User: The target is a PaaI family thioesterase from Phyllobacteriaceae.

Target sequence: MSADQSRLDAMKTFLAEAFAPWVKALNIEPVDVSEAGAVFRIPAGDNLARTGGIVCGQALSAIADTVGVLTLIGINDDGRIMTTVDMTTHFMRPVSTGDIEATVTILSNGRRMATARIDIRQVGSPKVCAGATCAYAYMG

Starting binder: KSFEDIWWEKSKPFMEKVDELMLENMDDDDDDNDFSYTARMVFYPAKDEDGNDTIGIKFFLTPHKN

Advisor: All structures and outcomes here come from a model's predictions, not from experiments.

User: What do p.Asp5Leu, p.Trp7Val and p.Met22Leu do to the binder?

Advisor: In the binder's first helix, Asp5 hydrogen-bonds to the target's Trp22, Trp7 rests against Trp22, Ser61 and Ala62, and Met22 against Phe91, Arg93 and Pro94. Together the substitutions are predicted to be neutral, so the parent stays. Leu5 meets the target's Trp22, Val7 loses steady contact, and Leu22 keeps only Phe91. New contacts elsewhere may compensate.

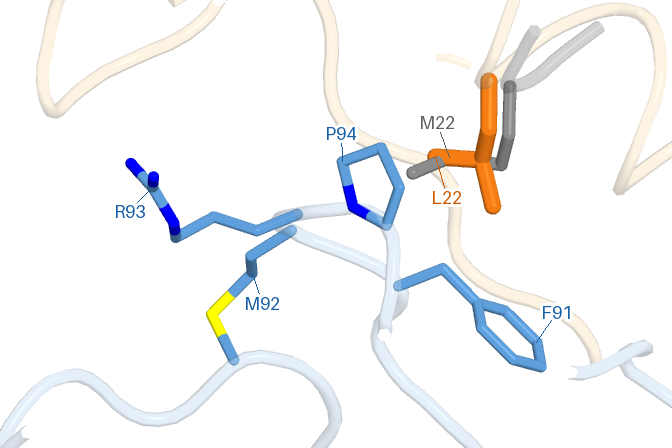
Close-up of p.Met22Leu near Phe91, Arg93 and Pro94, with the old side chain gray, the new one orange and target residues blue. Only one of the repeated predictions is pictured each time, with dashes for its possible hydrogen bonds; the text goes by what most predictions agree on, which may be fewer bonds.

User: What about p.Met22Ser, p.Asn33Leu and p.Phe43Leu?

Advisor: Besides Met22, these replace loop residue Asn33, hydrogen-bonded to the target's Met92 backbone, and strand residue Phe43, which covers its Thr84, Val85 and Asp86. Computed binding goes down sharply. The model cannot place this variant reliably, so lost hydrophobic packing is only a guess.

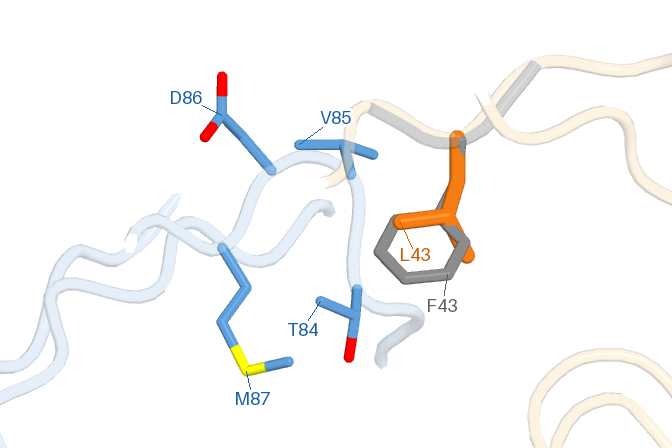
Position 43 in p.Phe43Leu, beside target residues Thr84 to Met87.

User: And p.Asp31Gly alone?

Advisor: The binder's loop residue Asp31 forms salt bridges with the target's Arg93 and Lys127. Predicted affinity is essentially unchanged, and the parent stays. Gly31 only grazes Arg93, suggesting those bridges contribute little.

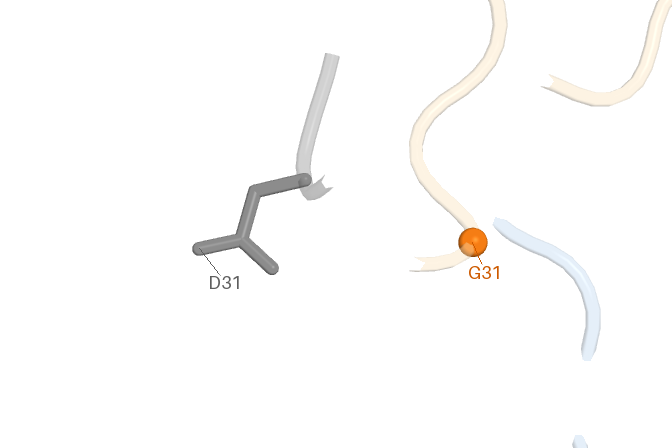
The p.Asp31Gly site, with the old binder overlaid on the new pose and no target residue near enough to draw.

User: How does p.Met22Ile fare?

Advisor: The binder's Met22 lies against the target's Phe91, Arg93 and Pro94. This substitution is predicted to improve binding, and the variant becomes the parent. Ile22 keeps Phe91 and Pro94 but leaves Arg93. Its stiffer, branched side chain may fit well, though the contacts alone don't explain the gain.

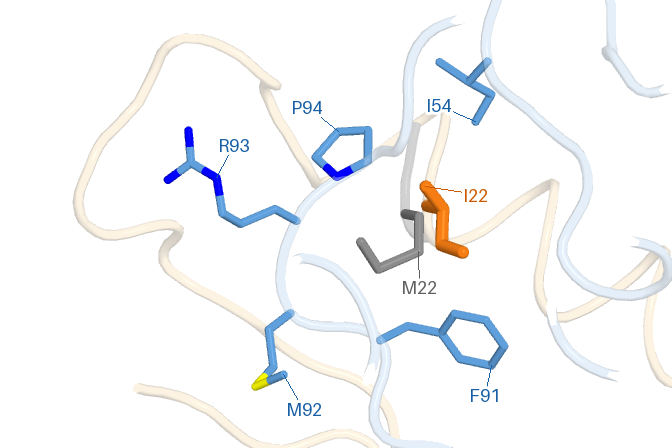
The p.Met22Ile substitution beside the target's Phe91, Arg93 and Pro94.

User: What happens with p.Val18Thr and p.Asp31Phe?

Advisor: Val18, on the binder's helix, touches the target's Phe91, while Asp31 pairs with its Lys127. Predicted affinity decreases. Thr18 still meets Phe91, and Phe31 trades the salt bridge for a backbone hydrogen bond to Arg93 as the loop's contacts shift. A hydroxyl may suit the aromatic ring poorly, but either substitution could be responsible.

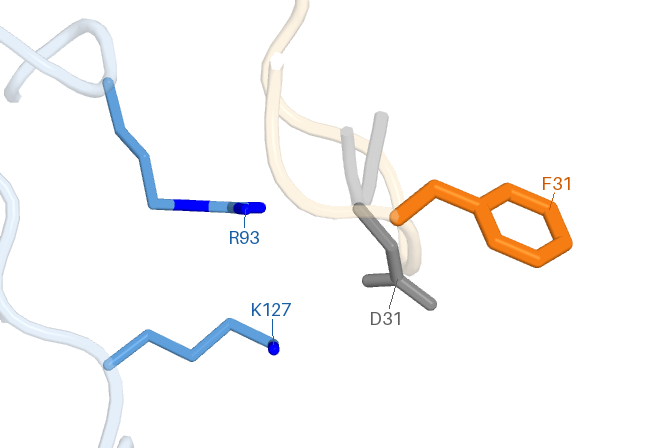
A view of p.Asp31Phe with the target's Arg93 and Lys127.

User: And p.Asp31Asn with p.Ala39Met?

Advisor: The binder's Asp31 bridges to the target's Lys127, and strand residue Ala39 pairs backbones with its Thr89 while touching Phe91. The pair is predicted to weaken binding. Asn31 loses the bridge, and Met39 keeps the pairing but loses Phe91. Since glycine was tolerated at 31, methionine's bulk is the likelier problem.

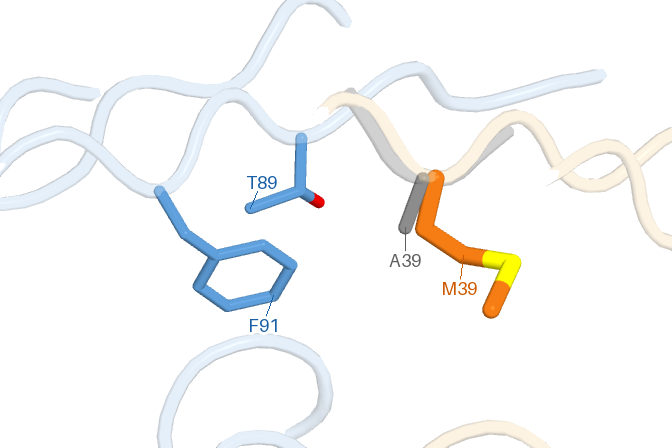
The p.Ala39Met site with the target's Thr89 and Phe91.

User: What if p.Ala39Met comes with p.Asp27Asn and p.Arg40Asn?

Advisor: Besides Ala39, these replace the binder's Asp27, which skims the target's Pro94, and Arg40, which forms a salt bridge with its Asp86 and touches Thr88. Computed binding goes down. Asn27 changes little, Asn40 hydrogen-bonds to Thr88 but loses the bridge, and Met39 retains Phe91 this time. Both Met39 variants fare worse, hinting that small is preferable here, though neither isolates it.

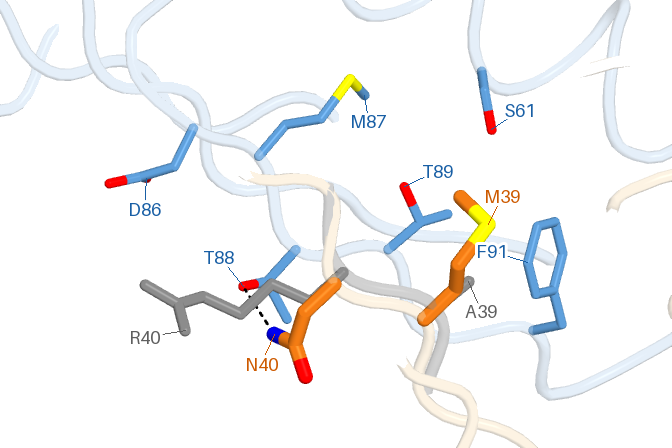
Both p.Ala39Met and p.Arg40Asn, alongside the target's Asp86, Thr88, Thr89 and Phe91.

User: What do p.Trp8Leu and p.Met15Phe do?

Advisor: Both sit on the binder's helix, Trp8 against the target's Trp22 and Gln58, and Met15 against its Gly57, Gln58 and Phe91. Predicted affinity increases, making this the new parent. Leu8 preserves the old contacts, including a backbone hydrogen bond to Gln58, while Phe15 additionally reaches Ser61. The ring may fill this space better, although the credit cannot be divided.

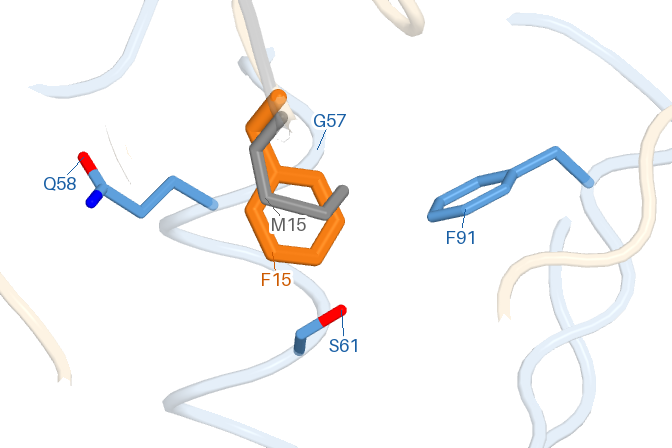
The p.Met15Phe substitution among the target's Gly57, Gln58, Ser61 and Phe91.

User: How about p.Phe15Ile, p.Glu16Ala and p.Leu23Met?

Advisor: The binder's Phe15 spans the target's Gly57, Gln58, Ser61 and Phe91, Glu16 brushes its Arg50, and Leu23 touches Arg50 and Ile54. The set is predicted to be strongly deleterious. Ile15 loses Ser61 and Phe91, Ala16 has no lasting contact, and Met23 keeps only Ile54. Isoleucine may be too short at 15, where methionine and phenylalanine both reach Phe91.

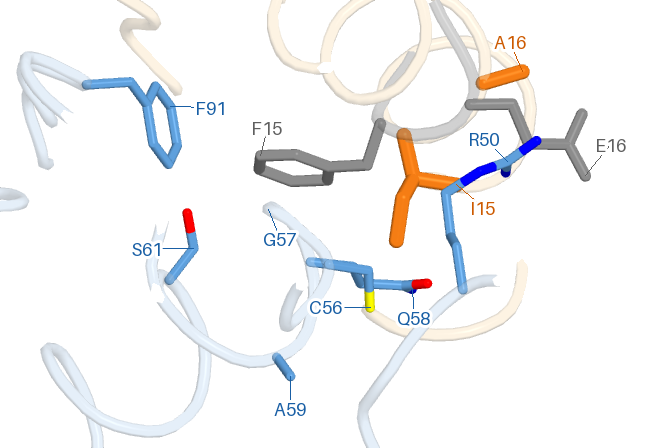
Both p.Phe15Ile and p.Glu16Ala, with the target's Arg50, Gly57, Gln58, Ser61 and Phe91.

User: And p.Met26Arg?

Advisor: Met26, near the end of the binder's helix, lies on the target's Met92, Arg93 and Pro94. Computed binding holds about level, so the parent remains. Arg26 instead hydrogen-bonds to the target's Gly52 backbone, perhaps an even exchange for the packing.

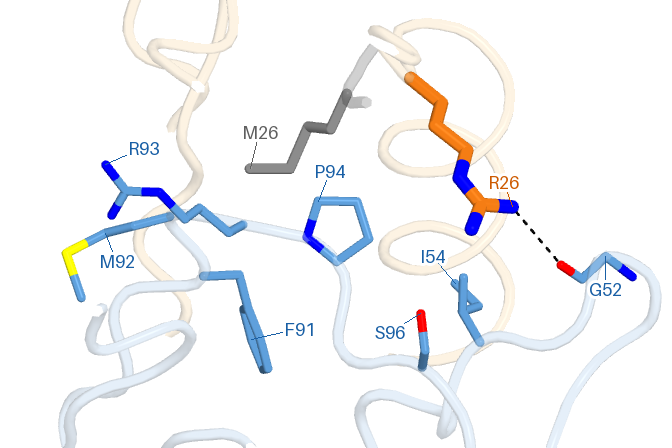
A view of p.Met26Arg with the target's Gly52, Met92, Arg93 and Pro94.

User: What does p.Ile22Leu do?

Advisor: The binder's Ile22 sits against the target's Phe91 and Pro94. The substitution is predicted to impair binding severely. Leu22 retains only Phe91, so side-chain shape seems to matter. Yet leucine also missed Pro94 in the neutral first variant, so its cost probably depends on the surrounding sequence.

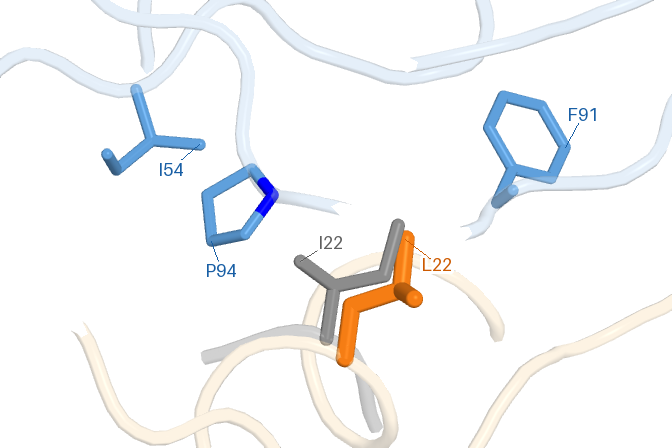
The p.Ile22Leu site near the target's Ile54, Phe91 and Pro94.

User: What about p.Phe3Asn, p.Ile22Met and p.Met41Glu?

Advisor: The binder's Phe3 grazes the target's Asp65 and Thr84, Ile22 touches its Phe91 and Pro94, and strand residue Met41 packs and pairs backbones with Met87. Computed binding goes up, and this variant is carried forward. Asn3 makes no steady contact, Met22 regains Arg93, and Glu41 keeps Met87 while adding a hydrogen bond to Ser61. That bond is a plausible contributor, especially as methionine alone trailed isoleucine at 22, but it is not isolated.

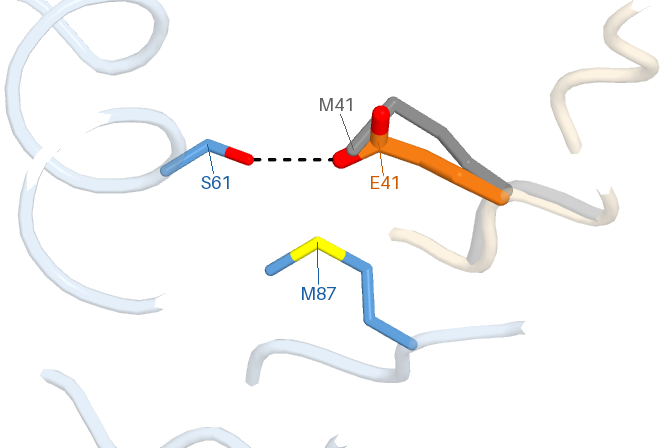
The p.Met41Glu substitution with the target's Ser61 and Met87.

User: And p.Glu20Val, p.Asn33Lys and p.Phe43Leu?

Advisor: The binder's Glu20 has no stable contact, Asn33 skims the target's Met92 and Pro94, and Phe43 covers its Thr84 to Asp86, pairing backbones with Val85. Predicted affinity decreases greatly. Neither Val20 nor Lys33 engages the target, and Leu43 keeps the pairing but packs only against Thr84. The missing ring is a suspect, though both Leu43 variants also alter Asn33.

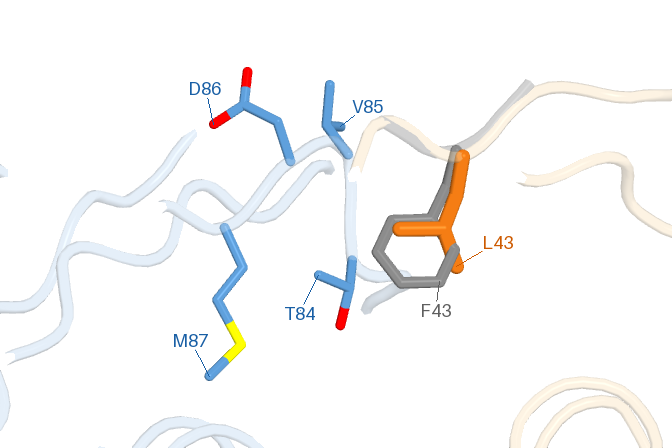
The p.Phe43Leu site along the target's Thr84, Val85 and Asp86.

User: How do p.Asp19Tyr and p.Arg40Leu fare?

Advisor: Asp19, on the binder's helix, forms a salt bridge with the target's Arg50, touches Cys56 and hydrogen-bonds to the Gly57 backbone. The binder's Arg40 now only brushes Met87 and Thr88. The pair is predicted to weaken binding greatly. Leu40 stays marginal, while Tyr19 touches Arg50 and Ile54 and bonds to Thr51's backbone. That probably cannot replace the carboxylate's two polar links.

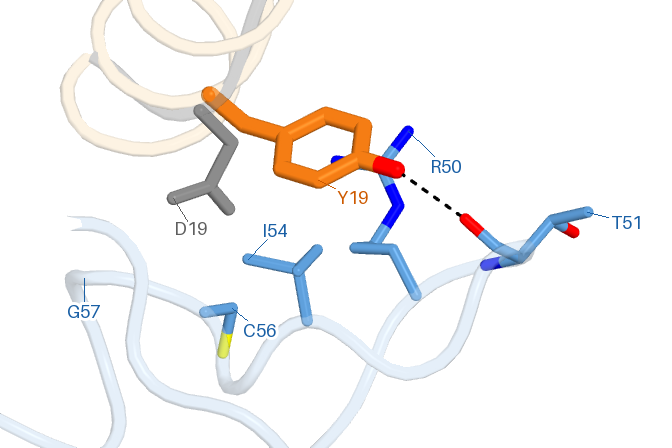
A view of p.Asp19Tyr with the target's Arg50, Thr51, Ile54, Cys56 and Gly57.

User: What about p.Glu16Gln and p.Leu23Ile?

Advisor: The binder's Glu16 lightly touches the target's Arg50, and Leu23 rests on its Ile54. These are predicted to be neutral, leaving the parent in place. Gln16 still brushes Arg50, while Ile23 leaves Ile54 and merely skims Thr51, suggesting that neither position bears much load.

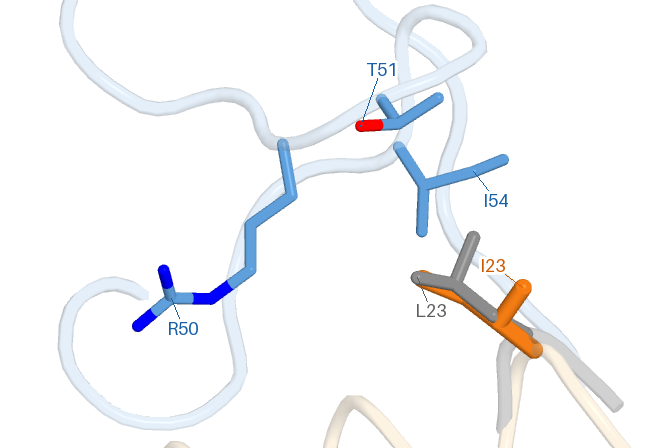
The p.Leu23Ile substitution near the target's Arg50, Thr51 and Ile54.

User: And p.Asp19Ser, p.Phe35Glu and p.Thr38Ala?

Advisor: The binder's Asp19 links to the target's Arg50 and Gly57. On the binder's strand, Phe35 grazes the target's Met92 and Thr38 hydrogen-bonds to His90. Computed binding goes down steeply. Ser19 loses both links, Glu35 only brushes Phe91, and Ala38 touches His90 without the bond. Losing these polar interactions together likely explains the drop.

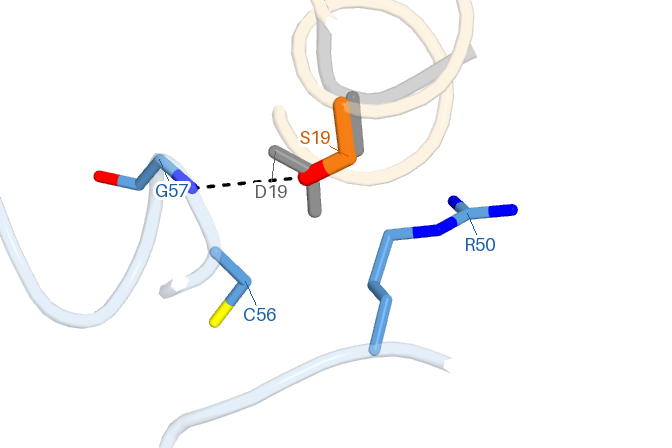
The p.Asp19Ser site with the target's Arg50, Cys56 and Gly57.

User: What do p.Glu4Trp and p.Glu41Met do?

Advisor: The binder's Glu4 nestles against the target's Phe19, Ala20, Trp22 and Val23, hydrogen-bonding to Ala20's backbone, while Glu41 bonds to its Ser61. The pair is predicted to impair binding substantially. Trp4 gains Thr66 but loses Ala20, and Met41 keeps only Met87. Both hydrogen bonds vanish, and hydrophobic bulk apparently does not compensate.

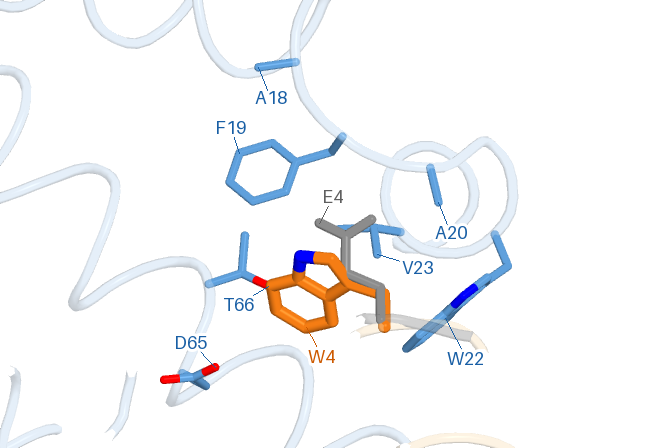
The p.Glu4Trp substitution among the target's Phe19, Ala20, Trp22, Val23 and Thr66.

User: Which design is best overall?

Advisor: The current parent, carrying p.Phe3Asn, p.Trp8Leu, p.Met15Phe and p.Met41Glu, with Met22 restored. Its interface is confidently modelled, and its predicted affinity increases greatly over the start.

Final binder: KSNEDIWLEKSKPFFEKVDELMLENMDDDDDDNDFSYTAREVFYPAKDEDGNDTIGIKFFLTPHKN

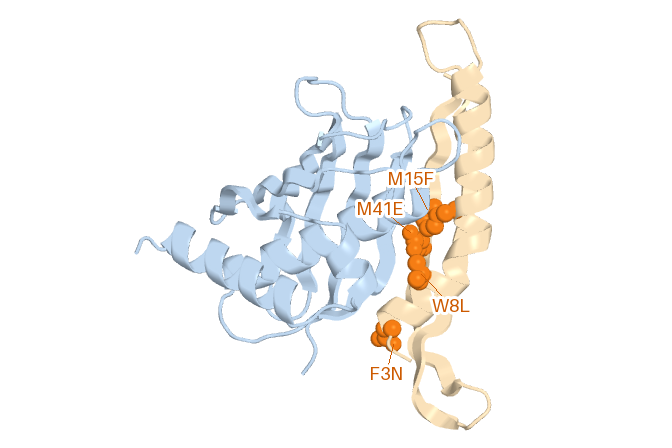
The whole final complex, with the target pale blue, the binder pale orange and side chains that differ from the start as orange spheres.

User: What does this target want from a binder?

Advisor: The predictions favor a strand pairing with the target's Val85 to Phe91, plus a helix running from its Trp22 to Pro94. On the binder's helix, they favor Leu8 together with aromatic Phe15, and hydrophobic Val18 and isoleucine or methionine at 22 against the target's Phe91. On the strand, they favor small Ala39 and aromatic Phe43.

They also favor precise polar partners: binder Asp19 for the target's Arg50 and Gly57, Glu4 for Ala20, Thr38 for His90 and Glu41 for Ser61. Binder positions 16, 23, 26 and 31 tolerate some change. The predictions argue against leucine at 22 or 43, isoleucine at 15, bulk at 39 and removing those polar partners, although most of this evidence comes from combined substitutions.